Biochemist: The target is a DUF6933 domain-containing protein from Lactiplantibacillus: MYLDIATKAKSLFKNFPKVSDPETAAQTAVVNPLFSWHISTIQKNKFIVFNNDGCSLHVVIKSSTEQAQVGADFWAMLEQLWLQWSLDRQLFEQYRTKAKPFVVIQNMNRTVAKILSKTIRDHELNAKKTKPDDASLLRLSSLLTDDLQPQNGGW

The starting design is a 67-residue minibinder: PGLTEILRRIGEGDPRVEELLRMLKEYLKKPINRVIFDFVNNIYMFEAEEEETIRRIRALRRWARRL

Predicted structure:
């Protein structure tokens, strides 16, 4: 899974593996955006926000500097969204298996990065009121996902 | 039937495709459900092994975009 990290979020991802050839990885992400995500933070690194490159799907988790914790929290939140949407668990496991490992790429898609920045600005007040518990983060993730932008390549 | 079952049946060539498409059209009226559909349908297209299944899933994506 390719991670395209916003400048303000880079400090949280220092220890993540990086691609050896960023240009080739960026081209791969354009061809198959299903496994590519743009990442930023909200509320001064209180939360990490993941935005899928192929659609408007957002995942919001509590910030951590530990790679294993970020990964575990991402998959737990995506699974909660999956269950909330009554989707097949087998399909979730197929996606998770294909998506590993997490690898950092450079910011190559300015359109998704700009959309994510706008979405974060528009929801700063909701994020300020959000507690770092699973139910609150699930609601924030759903709220950001419902902020549909036509440029995300889904619809 | 849920979204994943509807998509699986359409990809497999279920003869009741018109009924399945009506259910899917109703599901897609909500913006968040369009996001969910695009994500899930792309997973099915990535996982599909048979050319006919891939063609049906690809056609379904085109159909949904015209709604």
């Amino acid at each position: 899974m390719y991670l395209d990290i916003a400048t303000k979020a880079k400090s949280l991802f220092k220890n993540f593996p990086k691609v050896s050839d960023p240009e080739t990885a960026a081209q791969t992400a354009v061809v198959n955006p299903l496994f590519s995500w743009h990442i930023s933070t909200i509320q001064k690194n209180k939360f990490i926000v993941f935005n899928n490159d192929g659609c408007s799907l957002h995942v919001v988790i509590k910030s951590s500097t530990e790679q294993a914790q970020v990964g575990a929290d991402f998959w737990a939140m995506l699974e909660q969204l999956w269950l909330q949407w009554s989707l097949d668990r087998q399909l979730f496991e197929q996606y998770r298996t294909k998506a590993k490992p997490f690898v950092v790429i450079q910011n190559m898609n300015r359109t998704v990065a700009k959309i994510l920045s706008k979405t974060i600005r528009d929801h700063e007040l909701n994020a300020k009121k959000t507690k770092p518990d699973d139910a609150s983060l699930l609601r924030l993730s759903s709220l950001l996902t419902d902020d549909l932008q036509p440029q995300n390549g889904g619809w | 039937p849920g979204l994943t079952e509807i998509l699986r049946r359409i990809g497999e060539g279920d003869p009741r495709v018109e009924e399945l498409l009506r259910m899917l059209k109703e599901y897609l009226k909500k913006p968040i459900n369009r996001v969910i559909f695009d994500f899930v349908n792309n997973i099915y297209m990535f996982e599909a092994e048979e050319e006919e299944t891939i063609r049906r899933i690809r056609a379904l994506r085109r159909w949904a975009r015209r709604l």

How does it sit?

Structural biologist: Every structure and effect on binding here comes from computation rather than experiment. The binder leans mainly on helix 3. Its Val35, Ile36, Phe39, Val40 and Ile43 cover a largely hydrophobic target surface that includes Leu34, Cys55, Leu57, Trp82, Leu87, Leu91 and Tyr95. Helix 1 reaches the target's Leu87 and Asp88, and helix 4 its Trp155.

Biochemist: Binder Asp38, in helix 3, rests against target Cys55. What is the verdict on Asp38Ser?

Structural biologist: Beneficial, in the prediction, so this variant becomes the baseline. Serine only grazes the target's Gly54, Cys55, Gly154 and Trp155. These loop residues offer no positive side chain, so removing a carboxylate may lower the cost of shedding water.

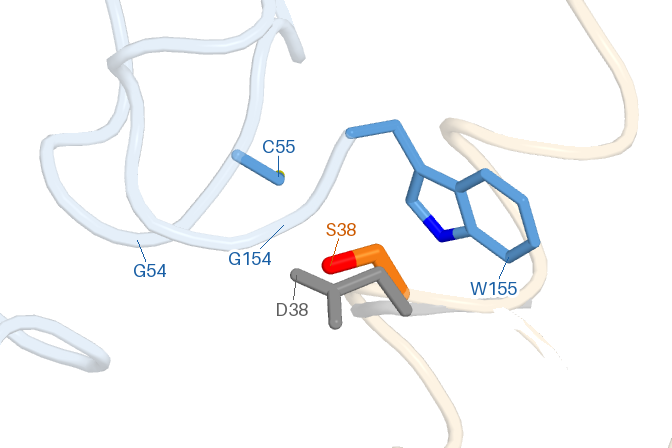
Asp38Ser, with the old side chain gray, the new one orange, and target Gly54, Cys55, Gly154 and Trp155 blue. Here and below, any dashes link polar atoms that lie close in one sampled model; the text goes by what most predictions agree on, which may be fewer bonds.

Biochemist: Binder Asn41, in helix 3, has no lasting target contact. Would an Asn41Tyr variant lose grip?

Structural biologist: Yes, its predicted grip loosens greatly, and the baseline stands. Tyrosine finds no partner either. Contacts shift elsewhere: binder Val40 gains target Trp82, for instance, while binder Ile32, Val35 and Phe39 lose target Trp85, Ser56 and Asn52, respectively. The bulky ring may disturb how the helix sits.

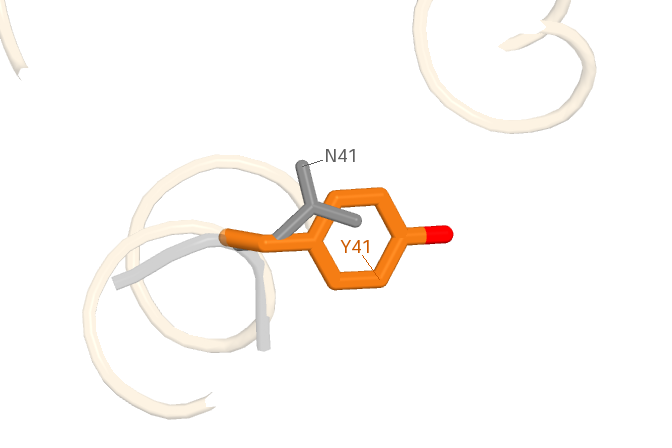
Asn41Tyr, with no target residue near enough to draw.

Biochemist: Binder Ser38 brushes the target loop around Cys55. Does binding rise after Ser38Thr?

Structural biologist: No, computed binding stays about flat, so serine remains. Threonine settles against target Cys55 without a clear benefit. That fits the idea that a small, uncharged residue is enough here.

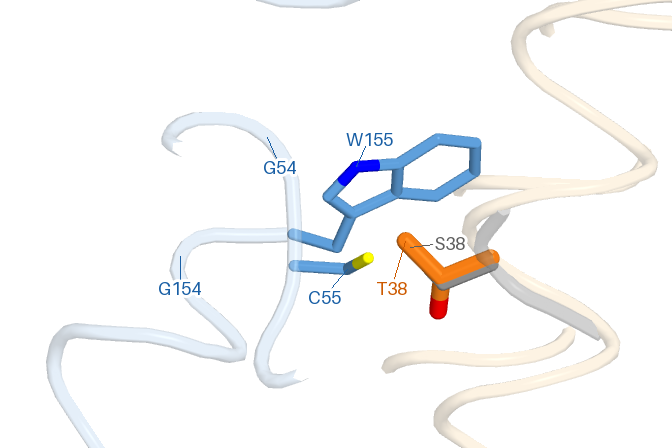
Ser38Thr beside target Gly54, Cys55, Gly154 and Trp155.

Biochemist: In helix 3, binder Val35 contacts target Cys55, Ser56, Leu57 and Thr145, while binder Phe39 nestles among target Leu34, Trp37, Asn52, Cys55, Leu57, Trp82 and Tyr95. Your verdict on Val35Leu + Phe39Tyr?

Structural biologist: Predicted to be strongly detrimental, so neither is kept. The variant cannot be placed reliably on the target, leaving its contacts unknown. Leucine may crowd the site, or tyrosine may bury an unpaired hydroxyl, but their effects cannot be separated.

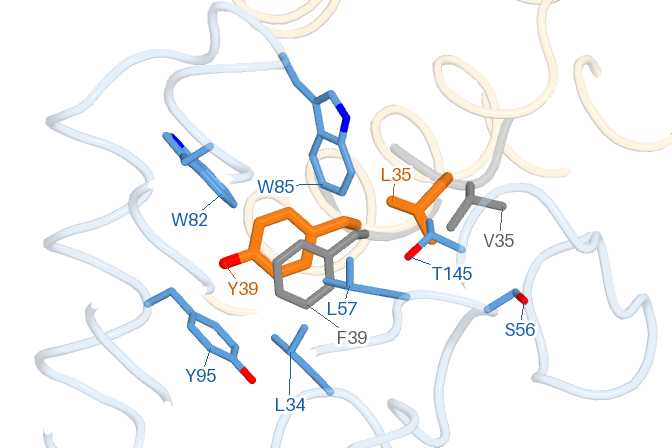
Val35Leu + Phe39Tyr laid onto the earlier design's pose, with target Leu34, Ser56, Leu57, Trp82, Trp85, Tyr95 and Thr145.

Biochemist: Binder Leu28, in helix 2, has no regular target partner, and Glu47, in helix 3, lies against target Lys98. Would Leu28Ala + Glu47Lys loosen the grip?

Structural biologist: No, the modelled grip is about the same, and the baseline stays. Ala28 remains out of contact, while Lys47 hydrogen-bonds to target Gln94. Binder Ile32 and Val35 gain target Ser142 and Leu148, respectively, but binder Val40 loses target Leu91. These exchanges may cancel out.

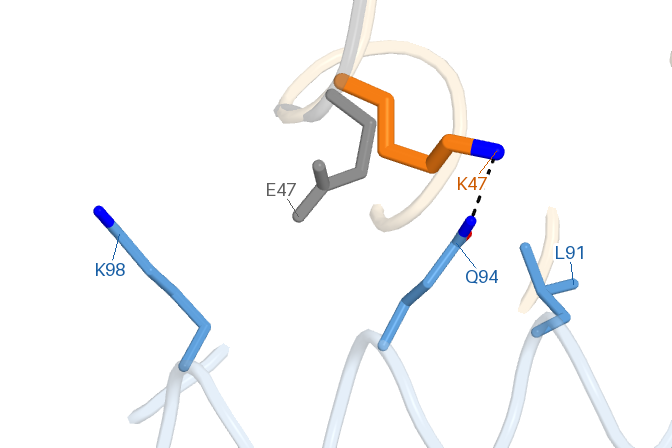
Glu47Lys near target Leu91, Gln94 and Lys98.

Biochemist: Binder Asn42, also in helix 3, skims target Leu34 and Gly54, and binder Glu47 still meets target Lys98. Does binding rise after Asn42Asp + Glu47Leu?

Structural biologist: Yes, predicted binding rises, and both replacements enter the baseline. Asp42 lightly touches target Leu34, and Leu47 lies against target Gln94 and Lys98, although binder Val40 loses target Leu91. Leucine may suit the hydrocarbon stems of glutamine and lysine, but neither replacement can take the credit alone.

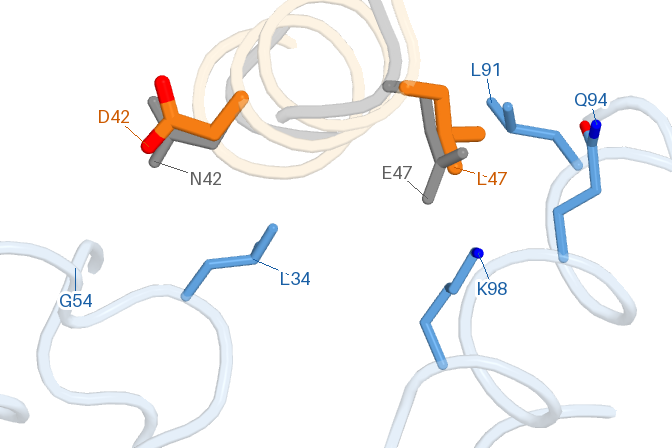
Asn42Asp + Glu47Leu with target Leu34, Gly54, Leu91, Gln94 and Lys98.

Biochemist: Binder Glu12, in helix 1, makes no persistent contact with the target. What is the verdict on Glu12Ala?

Structural biologist: Neutral, as computed, so glutamate stays. Alanine makes no contact either, which suggests this position contributes little to the interface.

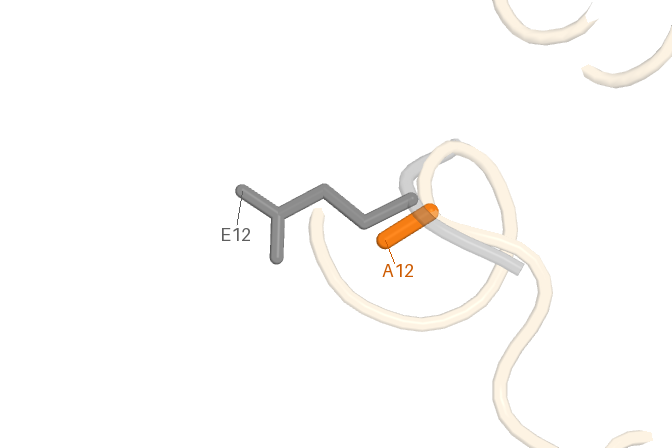
Glu12Ala, with no target residue within drawing distance.

Biochemist: Binder Ile57, in helix 4, also lacks a stable target contact. Would an Ile57Tyr variant lose grip?

Structural biologist: No, its grip is predicted to tighten, and it becomes the baseline. Tyrosine has no stable target contact itself, though binder Thr4 gains target Leu87. The binder's helices may settle differently, but the contacts do not really explain the gain.

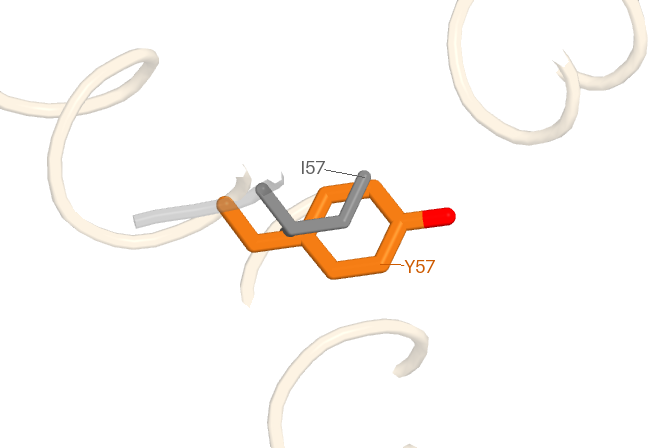
Ile57Tyr, with no target residue close enough to show.

Biochemist: Binder Leu47 lies against target Gln94 and Lys98. Does Leu47Phe raise binding?

Structural biologist: No, expected binding stays about level, and leucine is retained. Phenylalanine meets the same partners, and binder Val40 regains target Leu91. Either nonpolar side chain seems to cover this patch adequately.

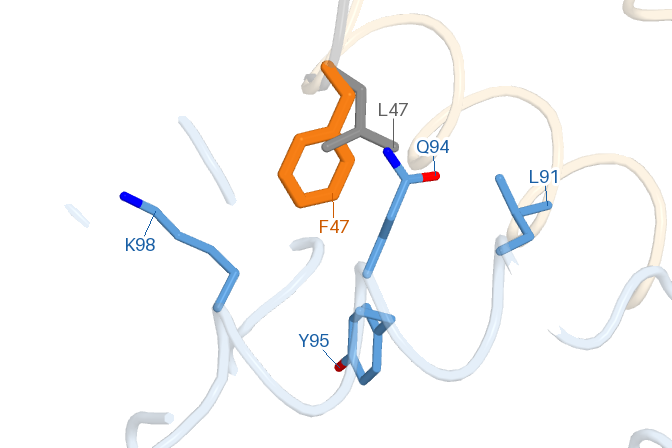
Leu47Phe beside target Leu91, Gln94, Tyr95 and Lys98.

Biochemist: Binder Val40, in helix 3, sits against target Leu87. Your verdict on Val40Ser?

Structural biologist: Detrimental, by prediction, so valine stays. Serine only brushes target Leu87 and Leu91, and binder Leu3 and Thr4 lose their respective contacts with target Leu87 and Asp88. A small polar group probably fits poorly between these leucines and may leave helix 1 less well supported.

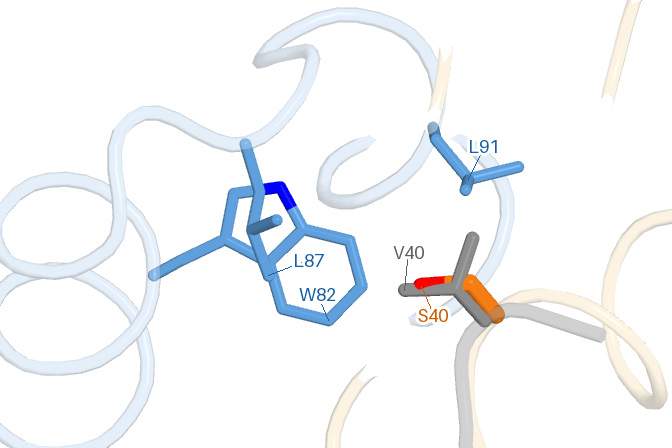
Val40Ser near target Trp82, Leu87 and Leu91.

Biochemist: Binder Leu3, in helix 1, touches target Leu87, and binder Pro31, early in helix 3, touches target Leu148. Would Leu3Tyr + Pro31Arg lose grip?

Structural biologist: Yes, the modelled grip loosens sharply, and the baseline is unchanged. Tyr3 keeps target Leu87, Arg31 meets target Asp146 and Leu148, and binder Leu28 gains target Trp155. However, binder Thr4 loses target Leu87 and binder Ile32 loses target Trp85. Proline may help set the start of its helix, or tyrosine may be too bulky; either replacement could be responsible.

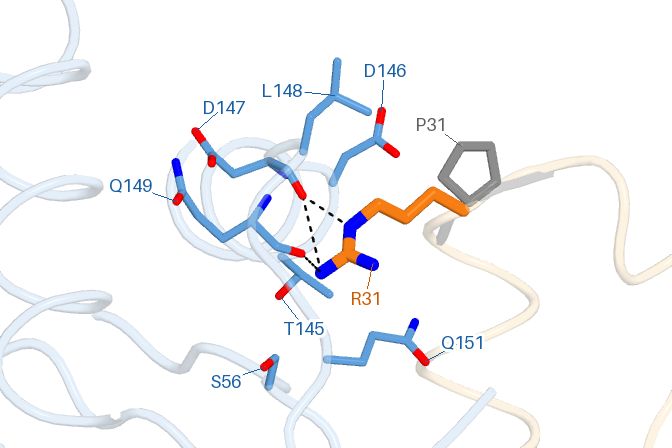
Pro31Arg with nearby target residues, including Thr145, Asp146 and Leu148.

Biochemist: Binder Phe46, in helix 3, rests on target Leu34, Phe35 and Lys98. Does binding rise after Phe46Glu?

Structural biologist: No, it is predicted to stay roughly flat, so phenylalanine remains. Glutamate keeps those partners, adding a salt bridge to target Lys98 and a hydrogen bond to target Asn32. Meanwhile, binder Arg61 loses its hydrogen bond to target Gly54. That loss and the cost of partly burying a charge may offset the new bonds.

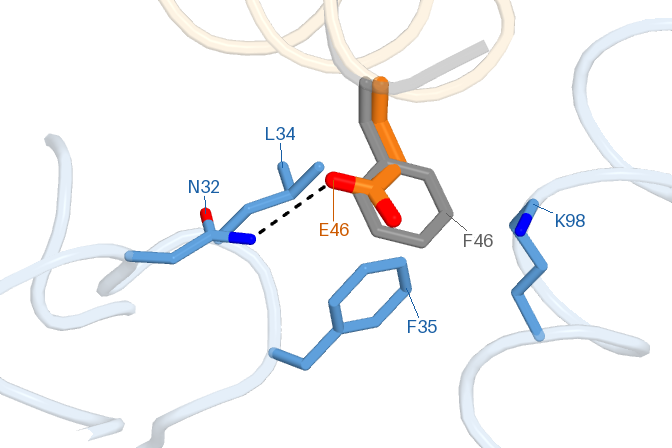
Phe46Glu among target Asn32, Leu34, Phe35 and Lys98.

Biochemist: Binder Thr4, in helix 1, contacts target Leu87 and Asp88. What is the verdict on Thr4Ser?

Structural biologist: Neutral in the prediction, and threonine stays. Serine gives up Leu87 but still meets Asp88 and hydrogen-bonds to its backbone, plausibly an even trade of nonpolar contact for a polar one.

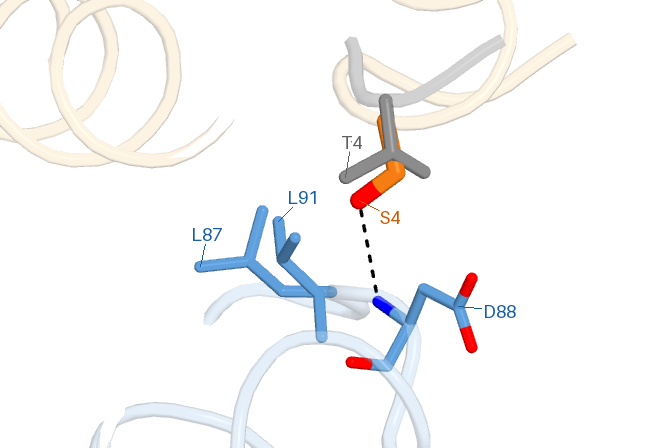
Thr4Ser beside target Leu87, Asp88 and Leu91.

Biochemist: Binder Arg61, in helix 4, hydrogen-bonds to the backbone of target Gly54. Would Arg61Ile weaken the grip?

Structural biologist: No, the computed grip is much the same, and the baseline keeps arginine. Isoleucine cannot make that bond and only grazes target Trp155. The bond therefore seems dispensable, perhaps because water can take its place.

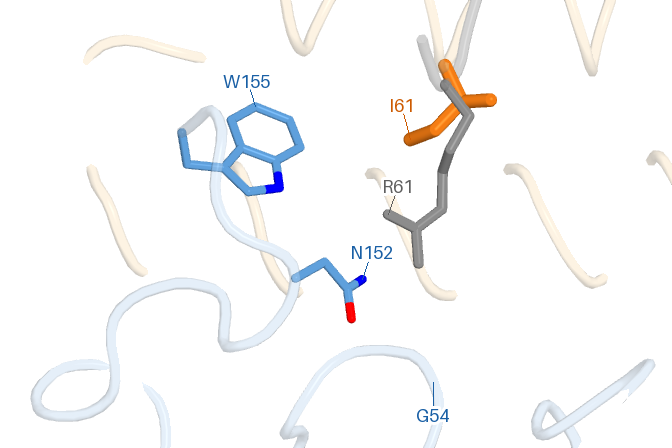
Arg61Ile near target Gly54, Asn152 and Trp155.

Biochemist: Binder Met45 is in helix 3 but has no consistent target partner. Does binding rise with Met45Ile?

Structural biologist: No, modelled binding holds about level, so methionine stays. Isoleucine finds no partner either. The bond from binder Arg61 to target Gly54 disappears, again suggesting that it matters little.

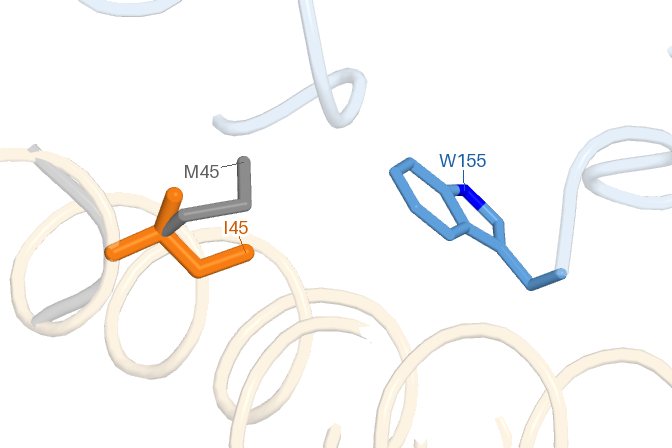
Met45Ile with target Trp155.

Biochemist: Binder Leu21, in helix 2, has no lasting target contact, while Tyr44, in helix 3, leans on target Leu91. Your verdict on Leu21Lys + Tyr44Leu?

Structural biologist: Predicted to be neutral, so neither is carried forward. Lys21 stays out of contact, and Leu44 still meets target Leu91. Binder Arg8 gains a salt bridge with target Asp88, while binder Thr4 and Phe39 lose target Leu87 and Asn52, respectively. Leucine may supply enough nonpolar surface to stand in for the ring.

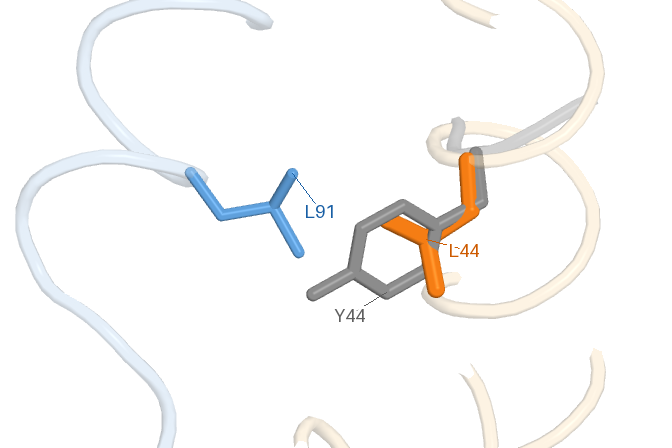
Tyr44Leu beside target Leu91.

Biochemist: Which design comes out best overall?

Structural biologist: The one carrying Asp38Ser + Asn42Asp + Glu47Leu + Ile57Tyr. It is predicted to bind far better than the start, with a confidently modelled interface.

Its sequence is: PGLTEILRRIGEGDPRVEELLRMLKEYLKKPINRVIFSFVNDIYMFLAEEEETIRRYRALRRWARRL

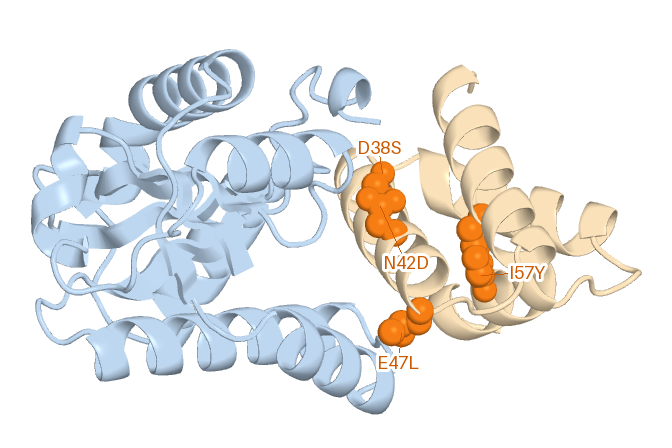
The whole final complex, with the target pale blue, the binder pale orange, and side chains that differ from the start as orange spheres.

Biochemist: So what does this target want from a binder?

Structural biologist: The predictions favor a closely fitted hydrophobic face on helix 3. Binder Phe39 and Ile43 sit at its center, against target Leu34, Trp82 and Tyr95, flanked by the binder's aliphatic Ile32, Val35, Ile36 and Val40. Binder Pro31 meets target Leu148, while binder Leu3 and Thr4 cover target Leu87.

Around that core, they favor a small, uncharged residue at binder position 38, Asp42 together with a nonpolar residue at 47, and Tyr57, whose benefit appears indirect. Binder positions 4, 44, 46 and 61 tolerate the alternatives tried, but added hydrogen bonds and salt bridges bring no clear predicted gain.

They argue against aspartate at 38, serine at 40 and tyrosine at 41, and against the enlarging pairs Val35Leu + Phe39Tyr and Leu3Tyr + Pro31Arg. The favored course is to preserve the fit of the nonpolar core and adjust the residues around it.